# Editing an antibody against HypC

The target is the hydrogenase assembly protein HypC from Candidatus Komeilibacteria: MCFTIPRKIVSVHGTVAVLEDGTEADIEGIPGCRPDDYLFVTSGIAIERIDKDDGDASRRLIKKTYVEISNRN

The starting antibody Fv, with each chain numbered sequentially: VH: EVQLVESGGGLVQPGGSLRLSCAASGFDLNEYAMHWVRQAPGKGLEWVASIVAVLGKTSYADSVKGRFTISADTSKNTAYLQMNSLRAEDTAVYYCARGLDTDDDPFGEYSPFDYWGQGTLVTVSS VL: DIQMTQSPSSLSASVGDRVTITCRASQSVYNYLAWYQQKPGKAPKLLIYSADTLQSGVPSRFSGSRSGTDFTLTISSLQPEDFATYYCQQTFGGPLTFGQGTKVEIK

All structures and binding effects here are computed, not measured, and may be mistaken.

## Heavy F107→Y

Heavy F107, in CDR-H3, rests against I62 and K63 on a target helix. What does adding a hydroxyl do?

The edit is predicted to improve binding greatly, and it becomes the running best. Tyrosine gives up I62 but stays against K63 and hydrogen-bonds to its backbone. That bond may help, though other contacts move too: heavy D104 switches its salt bridge from target K8 to K52.

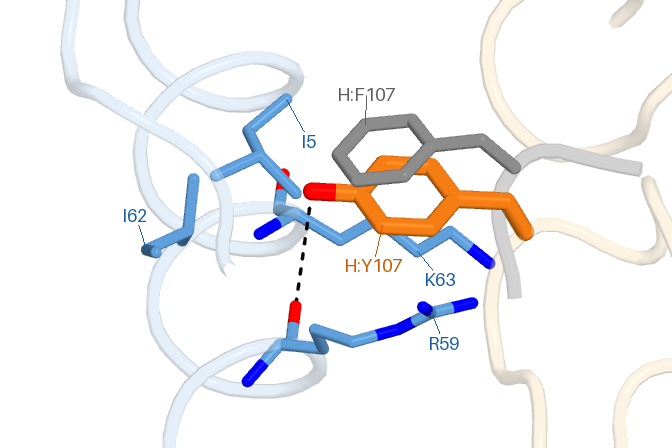
Heavy F107→Y beside target I5, R59, I62 and K63, with the old side chain gray, the new one orange and target residues blue. Throughout, dashed lines are the polar contacts of just the one model drawn; the description keeps to bonds found in a majority of the models.

## Light N31→D

Light N31, in CDR-L1, has no lasting contact with the target. How does a negative charge fare here?

This variant scores far below the running best. The aspartate forms a salt bridge with target K8 but also sits near E20. The antibody shifts, and heavy D105 loses its salt bridge to target R59. The new pairing apparently cannot offset the repulsion and lost contacts.

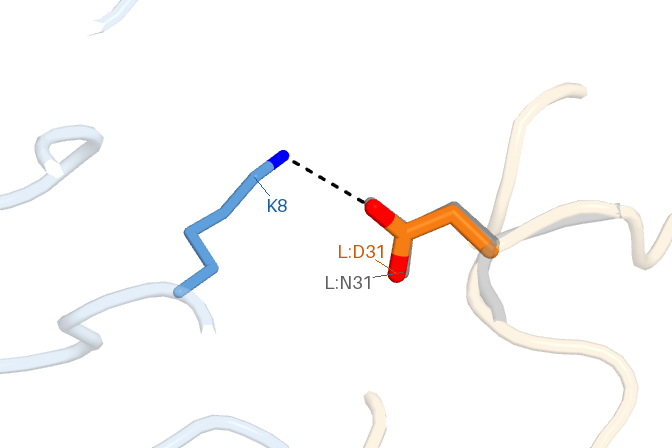
Light N31→D near target K8, with the old binder laid onto the new pose.

## Heavy V52→I

Heavy V52, in CDR-H2, also makes no steady contact. Does one extra carbon matter?

By the model, the variant is far less likely to bind. It has no reliable placement on the target, and the contacts do not explain why.

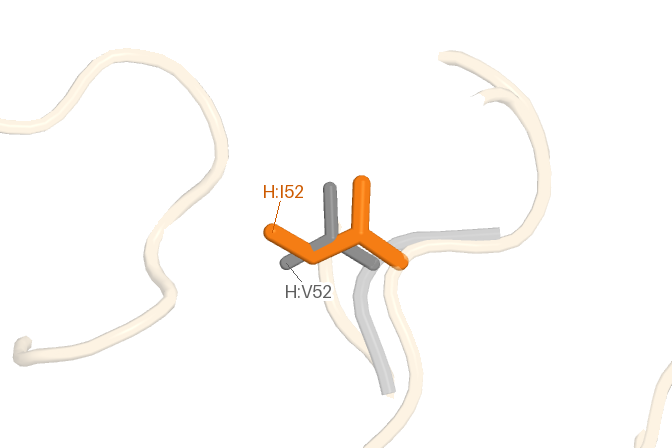
Heavy V52→I, with no target residue close enough to draw.

## Heavy Y107→Q

Heavy Y107 lies against target K63 and bonds to its backbone. Can glutamine stand in?

The swap is predicted to be very damaging, leaving the binding geometry uncertain. Glutamine can still donate a hydrogen bond, so the missing piece is probably the ring's broad packing surface.

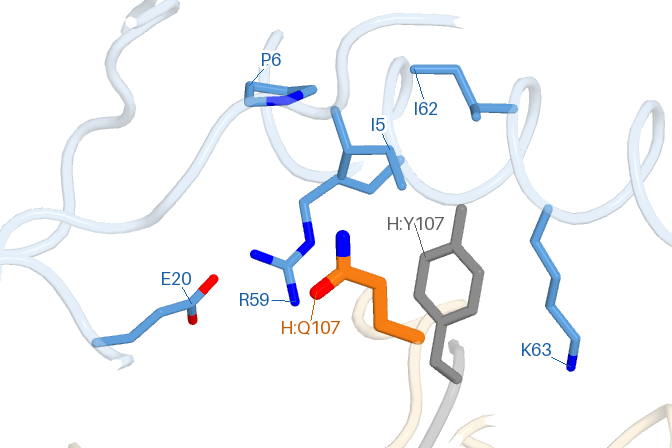
Heavy Y107→Q laid onto the earlier pose, near target I5, R59, I62 and K63.

## Light P95→T

Light P95, in CDR-L3, has no persistent target contact. What happens when threonine replaces this rigid residue?

The edit is predicted to be tolerated, scoring about level with the running best, and is not kept. Threonine makes no steady contact either. Elsewhere, heavy D28 and N30 gain hydrogen bonds to target N71, and heavy D104 returns from target K52 to K8, changes that seem to balance out.

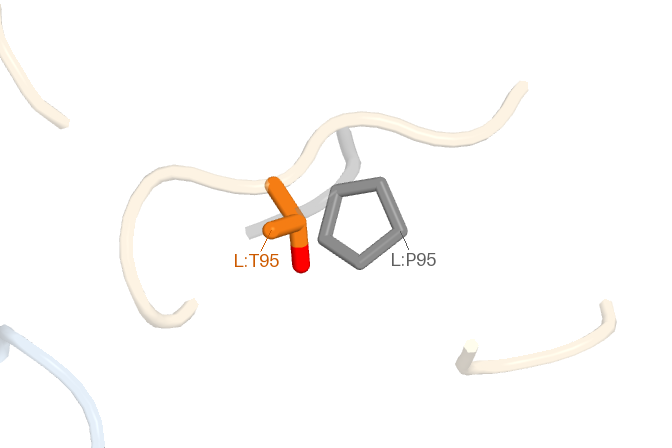
Light P95→T, with no target residue within drawing range.

## Heavy D101→E + heavy Y107→F

In CDR-H3, D101 forms salt bridges with target R60 and K63, while Y107 holds K63 by packing and a hydrogen bond. What comes of lengthening the acid and removing the hydroxyl?

The pair is predicted to impair binding severely, and no dependable complex emerges. Glutamate keeps the charge but may misplace it between the two basic residues. Both edits affect contacts with target K63, so the blame cannot be divided.

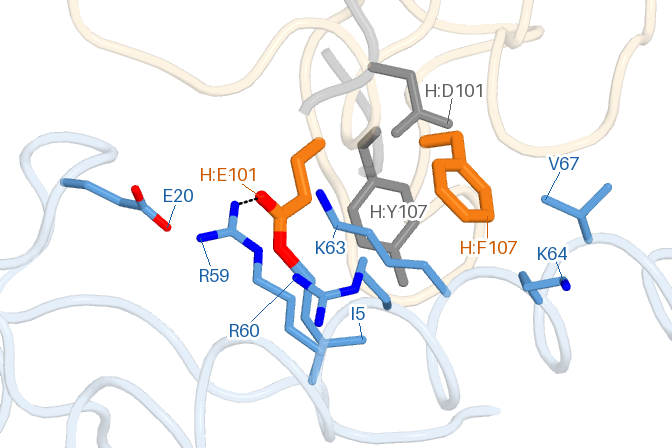
Heavy D101→E + Y107→F, with target residues including R59, R60 and K63.

## Light Y30→V + light Y32→V

In the running best, these CDR-L1 tyrosines are well connected. Y30 touches target P35 and D36, bonding to the P35 backbone, and Y32 hydrogen-bonds to target K8, D36 and K52. Can two valines do their job?

The variant falls far below the running best, and the model cannot settle on how it docks. Valine is short and has no hydroxyl, so the pair probably sacrifices both reach and hydrogen bonding.

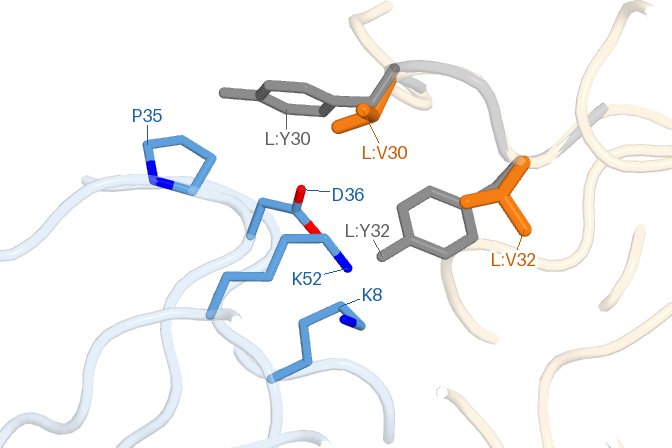
Light Y30→V + Y32→V laid onto the earlier pose, near target K8, P35, D36 and K52.

## Heavy E31→T + light Y32→Q

Heavy E31, in CDR-H1, touches target V67 and makes a backbone hydrogen bond with K63. Light Y32 bonds to target K8, D36 and K52. How do smaller polar residues fare?

Binding is predicted to suffer badly. Heavy T31 keeps the backbone bond and leans on target K63 and Y66, but light Q32 holds nothing steadily. The antibody shifts, and CDR-H2 loses packing against target Y66 and V67. Losing the tyrosine is a plausible cause, though neither edit is tested alone.

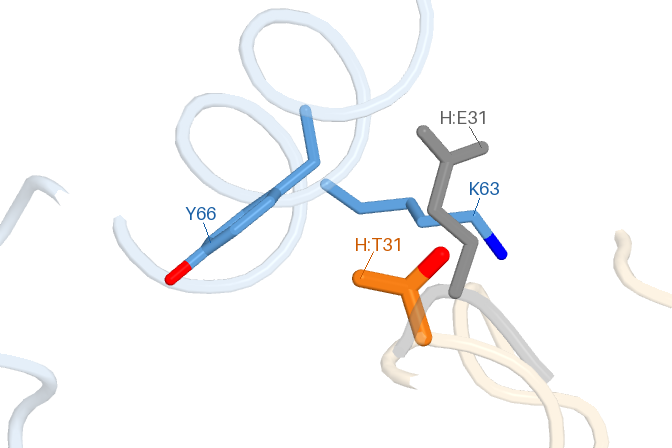
Heavy E31→T near target K63 and Y66, with the old binder laid onto the new pose.

## Heavy Y107→N + light G93→Q

Heavy Y107 sits against target K63, while light G93, in CDR-L3, only grazes target V10 and E20. Do amide side chains suit these spots?

The model finds this variant much less likely to bind and cannot place it with confidence. Losing the ring could be enough, as with glutamine at heavy 107, but replacing the glycine may also crowd the interface.

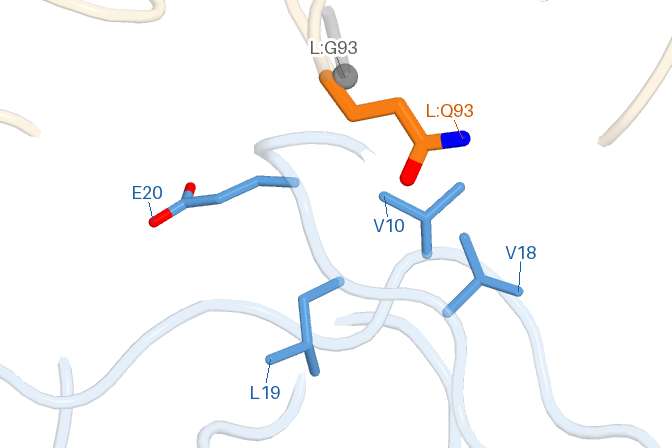
Light G93→Q laid onto the earlier pose, near target V10, V18, L19 and E20.

## Heavy Y107→F + light P95→T

Heavy Y107 bonds to the backbone of target K63, and light P95 has no steady partner. What happens when phenylalanine returns alongside the threonine?

The combination is predicted to be advantageous and becomes the running best. Heavy F107 nestles against target I5, I62 and K63. Heavy D104 pairs with target K8, and light Y30 meets target V10.

Light T95 still has no steady contact, yet it is now the only difference from the start, which scores much lower. It may act through loop shape, helping with phenylalanine at heavy 107 but not with tyrosine. The hydroxyl there is evidently dispensable.

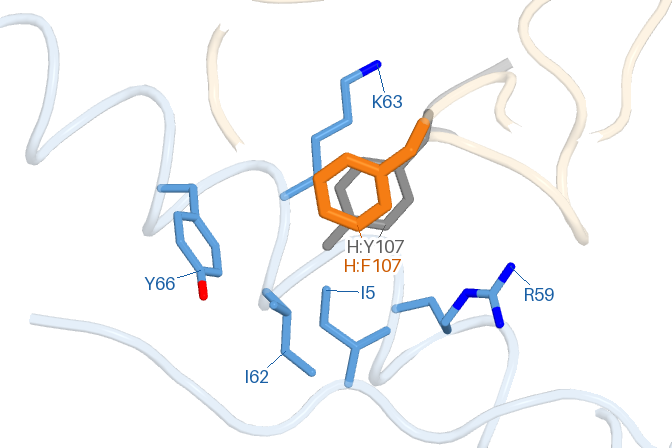
Heavy Y107→F among target I5, R59, I62, K63 and Y66.

## Heavy D104→Y + light F92→Q

Heavy D104, in CDR-H3, has a salt bridge to target K8 and backbone hydrogen bonds with Y38 and R59. Light F92, in CDR-L3, covers target V10, E20 and G22. What if one site gains a ring and the other loses one?

The result is predicted to be highly damaging, with no trustworthy docking. A charge pair and a nonpolar contact surface are removed together, and either loss could be responsible.

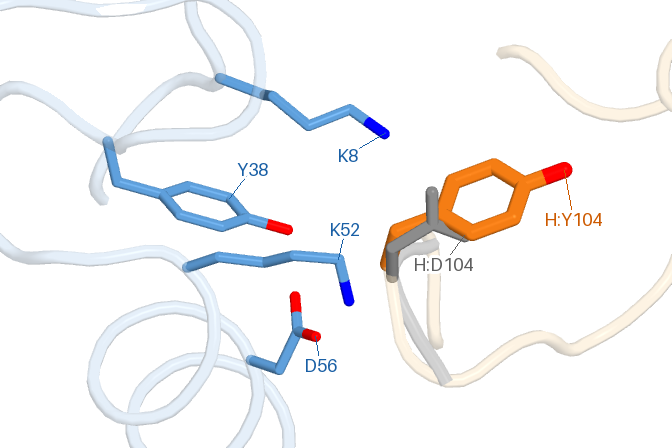
Heavy D104→Y near target K8, Y38, K52 and D56.

## Heavy E31→Y + heavy Y110→R

Heavy E31 touches target K63 and V67, and heavy Y110, in CDR-H3, lies over target E20 and D21. How do a ring at the first site and a positive charge at the second perform?

They score far below the running best. Heavy Y31 preserves the old contacts. Heavy R110 gains a salt bridge to target E20, but loses D21 and approaches the positive R59. Repulsion may cancel the gain, although removing the acid at heavy 31 could also cost something.

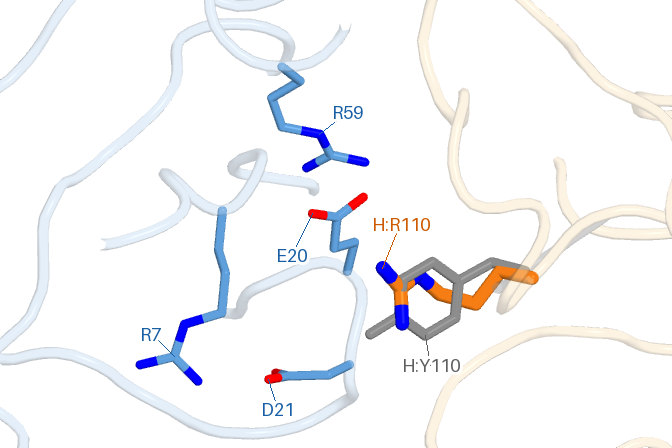
Heavy Y110→R near target R7, E20, D21 and R59.

## Heavy F107→V + light Y30→E

Heavy F107 contacts target I5, I62 and K63. Light Y30 now lies along target V10 and S11, hydrogen-bonding to S11. Can valine and glutamate replace these rings?

The edits are predicted to impair binding sharply, and the antibody's position becomes uncertain. Valine is probably too short to span its patch, and glutamate is a poor chemical match for target V10. Their separate effects are unknown.

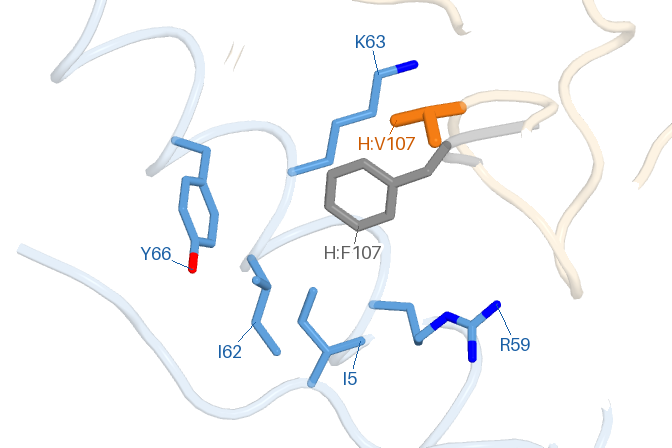
Heavy F107→V laid onto the earlier pose, near target I5, I62, K63 and Y66.

## Heavy T102→E + light G93→N

Both residues hydrogen-bond through the backbone, heavy T102 in CDR-H3 with target R60, and light G93 with target E20. Do their side chains matter?

By the model, this variant is less likely to bind. Both bonds survive and light N93 adds a contact with target D21, but heavy E102 forms no salt bridge and heavy D104 loses its bond to target R59. The contacts offer no clear explanation.

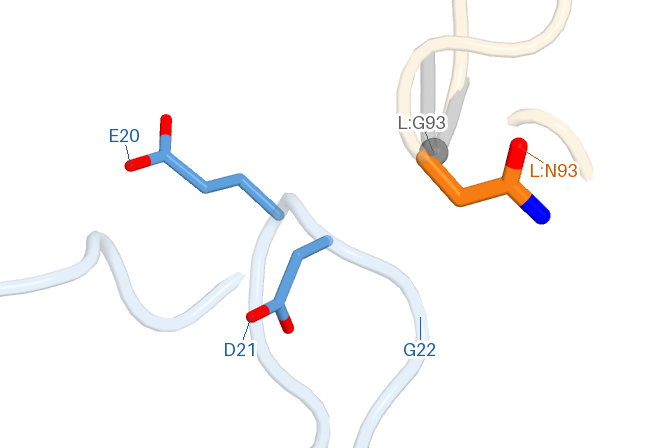
Light G93→N beside target E20, D21 and G22.

## Heavy V52→I + light L96→Y

Neither heavy V52 nor light L96, in CDR-L3, steadily touches the target. What does enlarging both do?

The pair is predicted to improve binding and becomes the running best. Neither new residue gains a steady contact, and heavy D104 loses its bond to target R59, so any benefit probably comes from packing within the antibody. Heavy V52→I alone scored poorly in an earlier background, so its effect may depend on light Y96 or the other intervening changes.

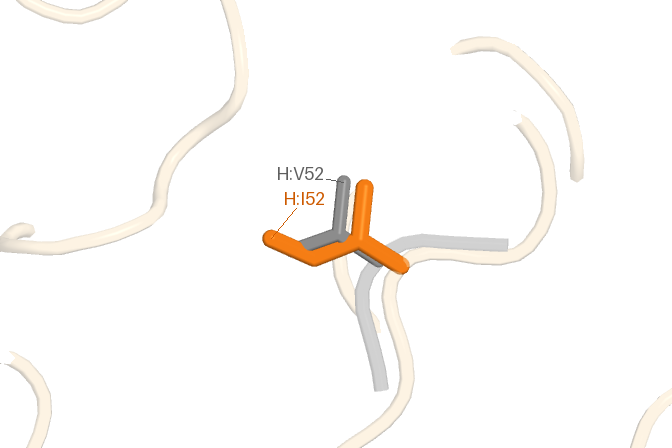
Heavy V52→I, with no target residue near enough to show.

## What HypC wants from a binder

The best design overall carries heavy V52→I + light P95→T + light L96→Y. It scores far above the start and has a confidently predicted interface: VH: EVQLVESGGGLVQPGGSLRLSCAASGFDLNEYAMHWVRQAPGKGLEWVASIIAVLGKTSYADSVKGRFTISADTSKNTAYLQMNSLRAEDTAVYYCARGLDTDDDPFGEYSPFDYWGQGTLVTVSS VL: DIQMTQSPSSLSASVGDRVTITCRASQSVYNYLAWYQQKPGKAPKLLIYSADTLQSGVPSRFSGSRSGTDFTLTISSLQPEDFATYYCQQTFGGTYTFGQGTKVEIK

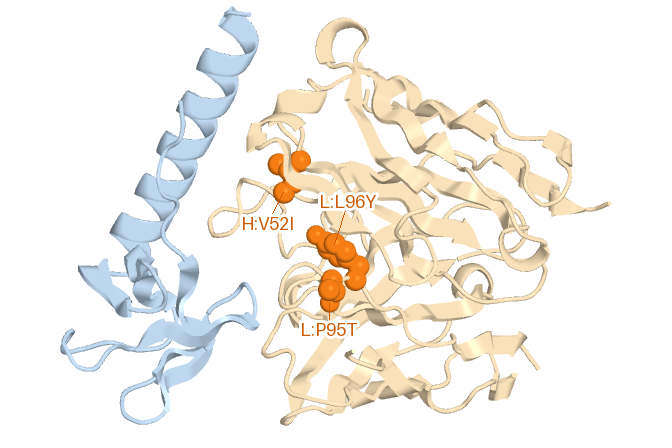
The final complex, with the target pale blue, the binder pale orange and side chains that differ from the start as orange spheres.

The predictions favor an acidic CDR-H3 facing the target's basic residues: heavy D101 with R60 and K63, D104 with K8, D105 with R59, and E109 with R7. They also favor an aromatic ring at heavy 107 against target K63, with phenylalanine preferred once light T95 is present.

The best model keeps heavy Y110 over target E20 and D21, light Y30, Y32 and F92 around target V10, and glycine at light 93. Nonpolar heavy V54 and L55 cover target Y66, while heavy N30 bonds to target S70 and N71. Most of these positions were changed only in pairs or never, so their individual needs are less certain.

The predictions argue against replacing the interface rings with small or polar residues, and against adding a charge where its partner has a neighbor of the opposite sign. All the retained edits lack steady target contacts, which suggests keeping the contact residues and tuning their supports in combination.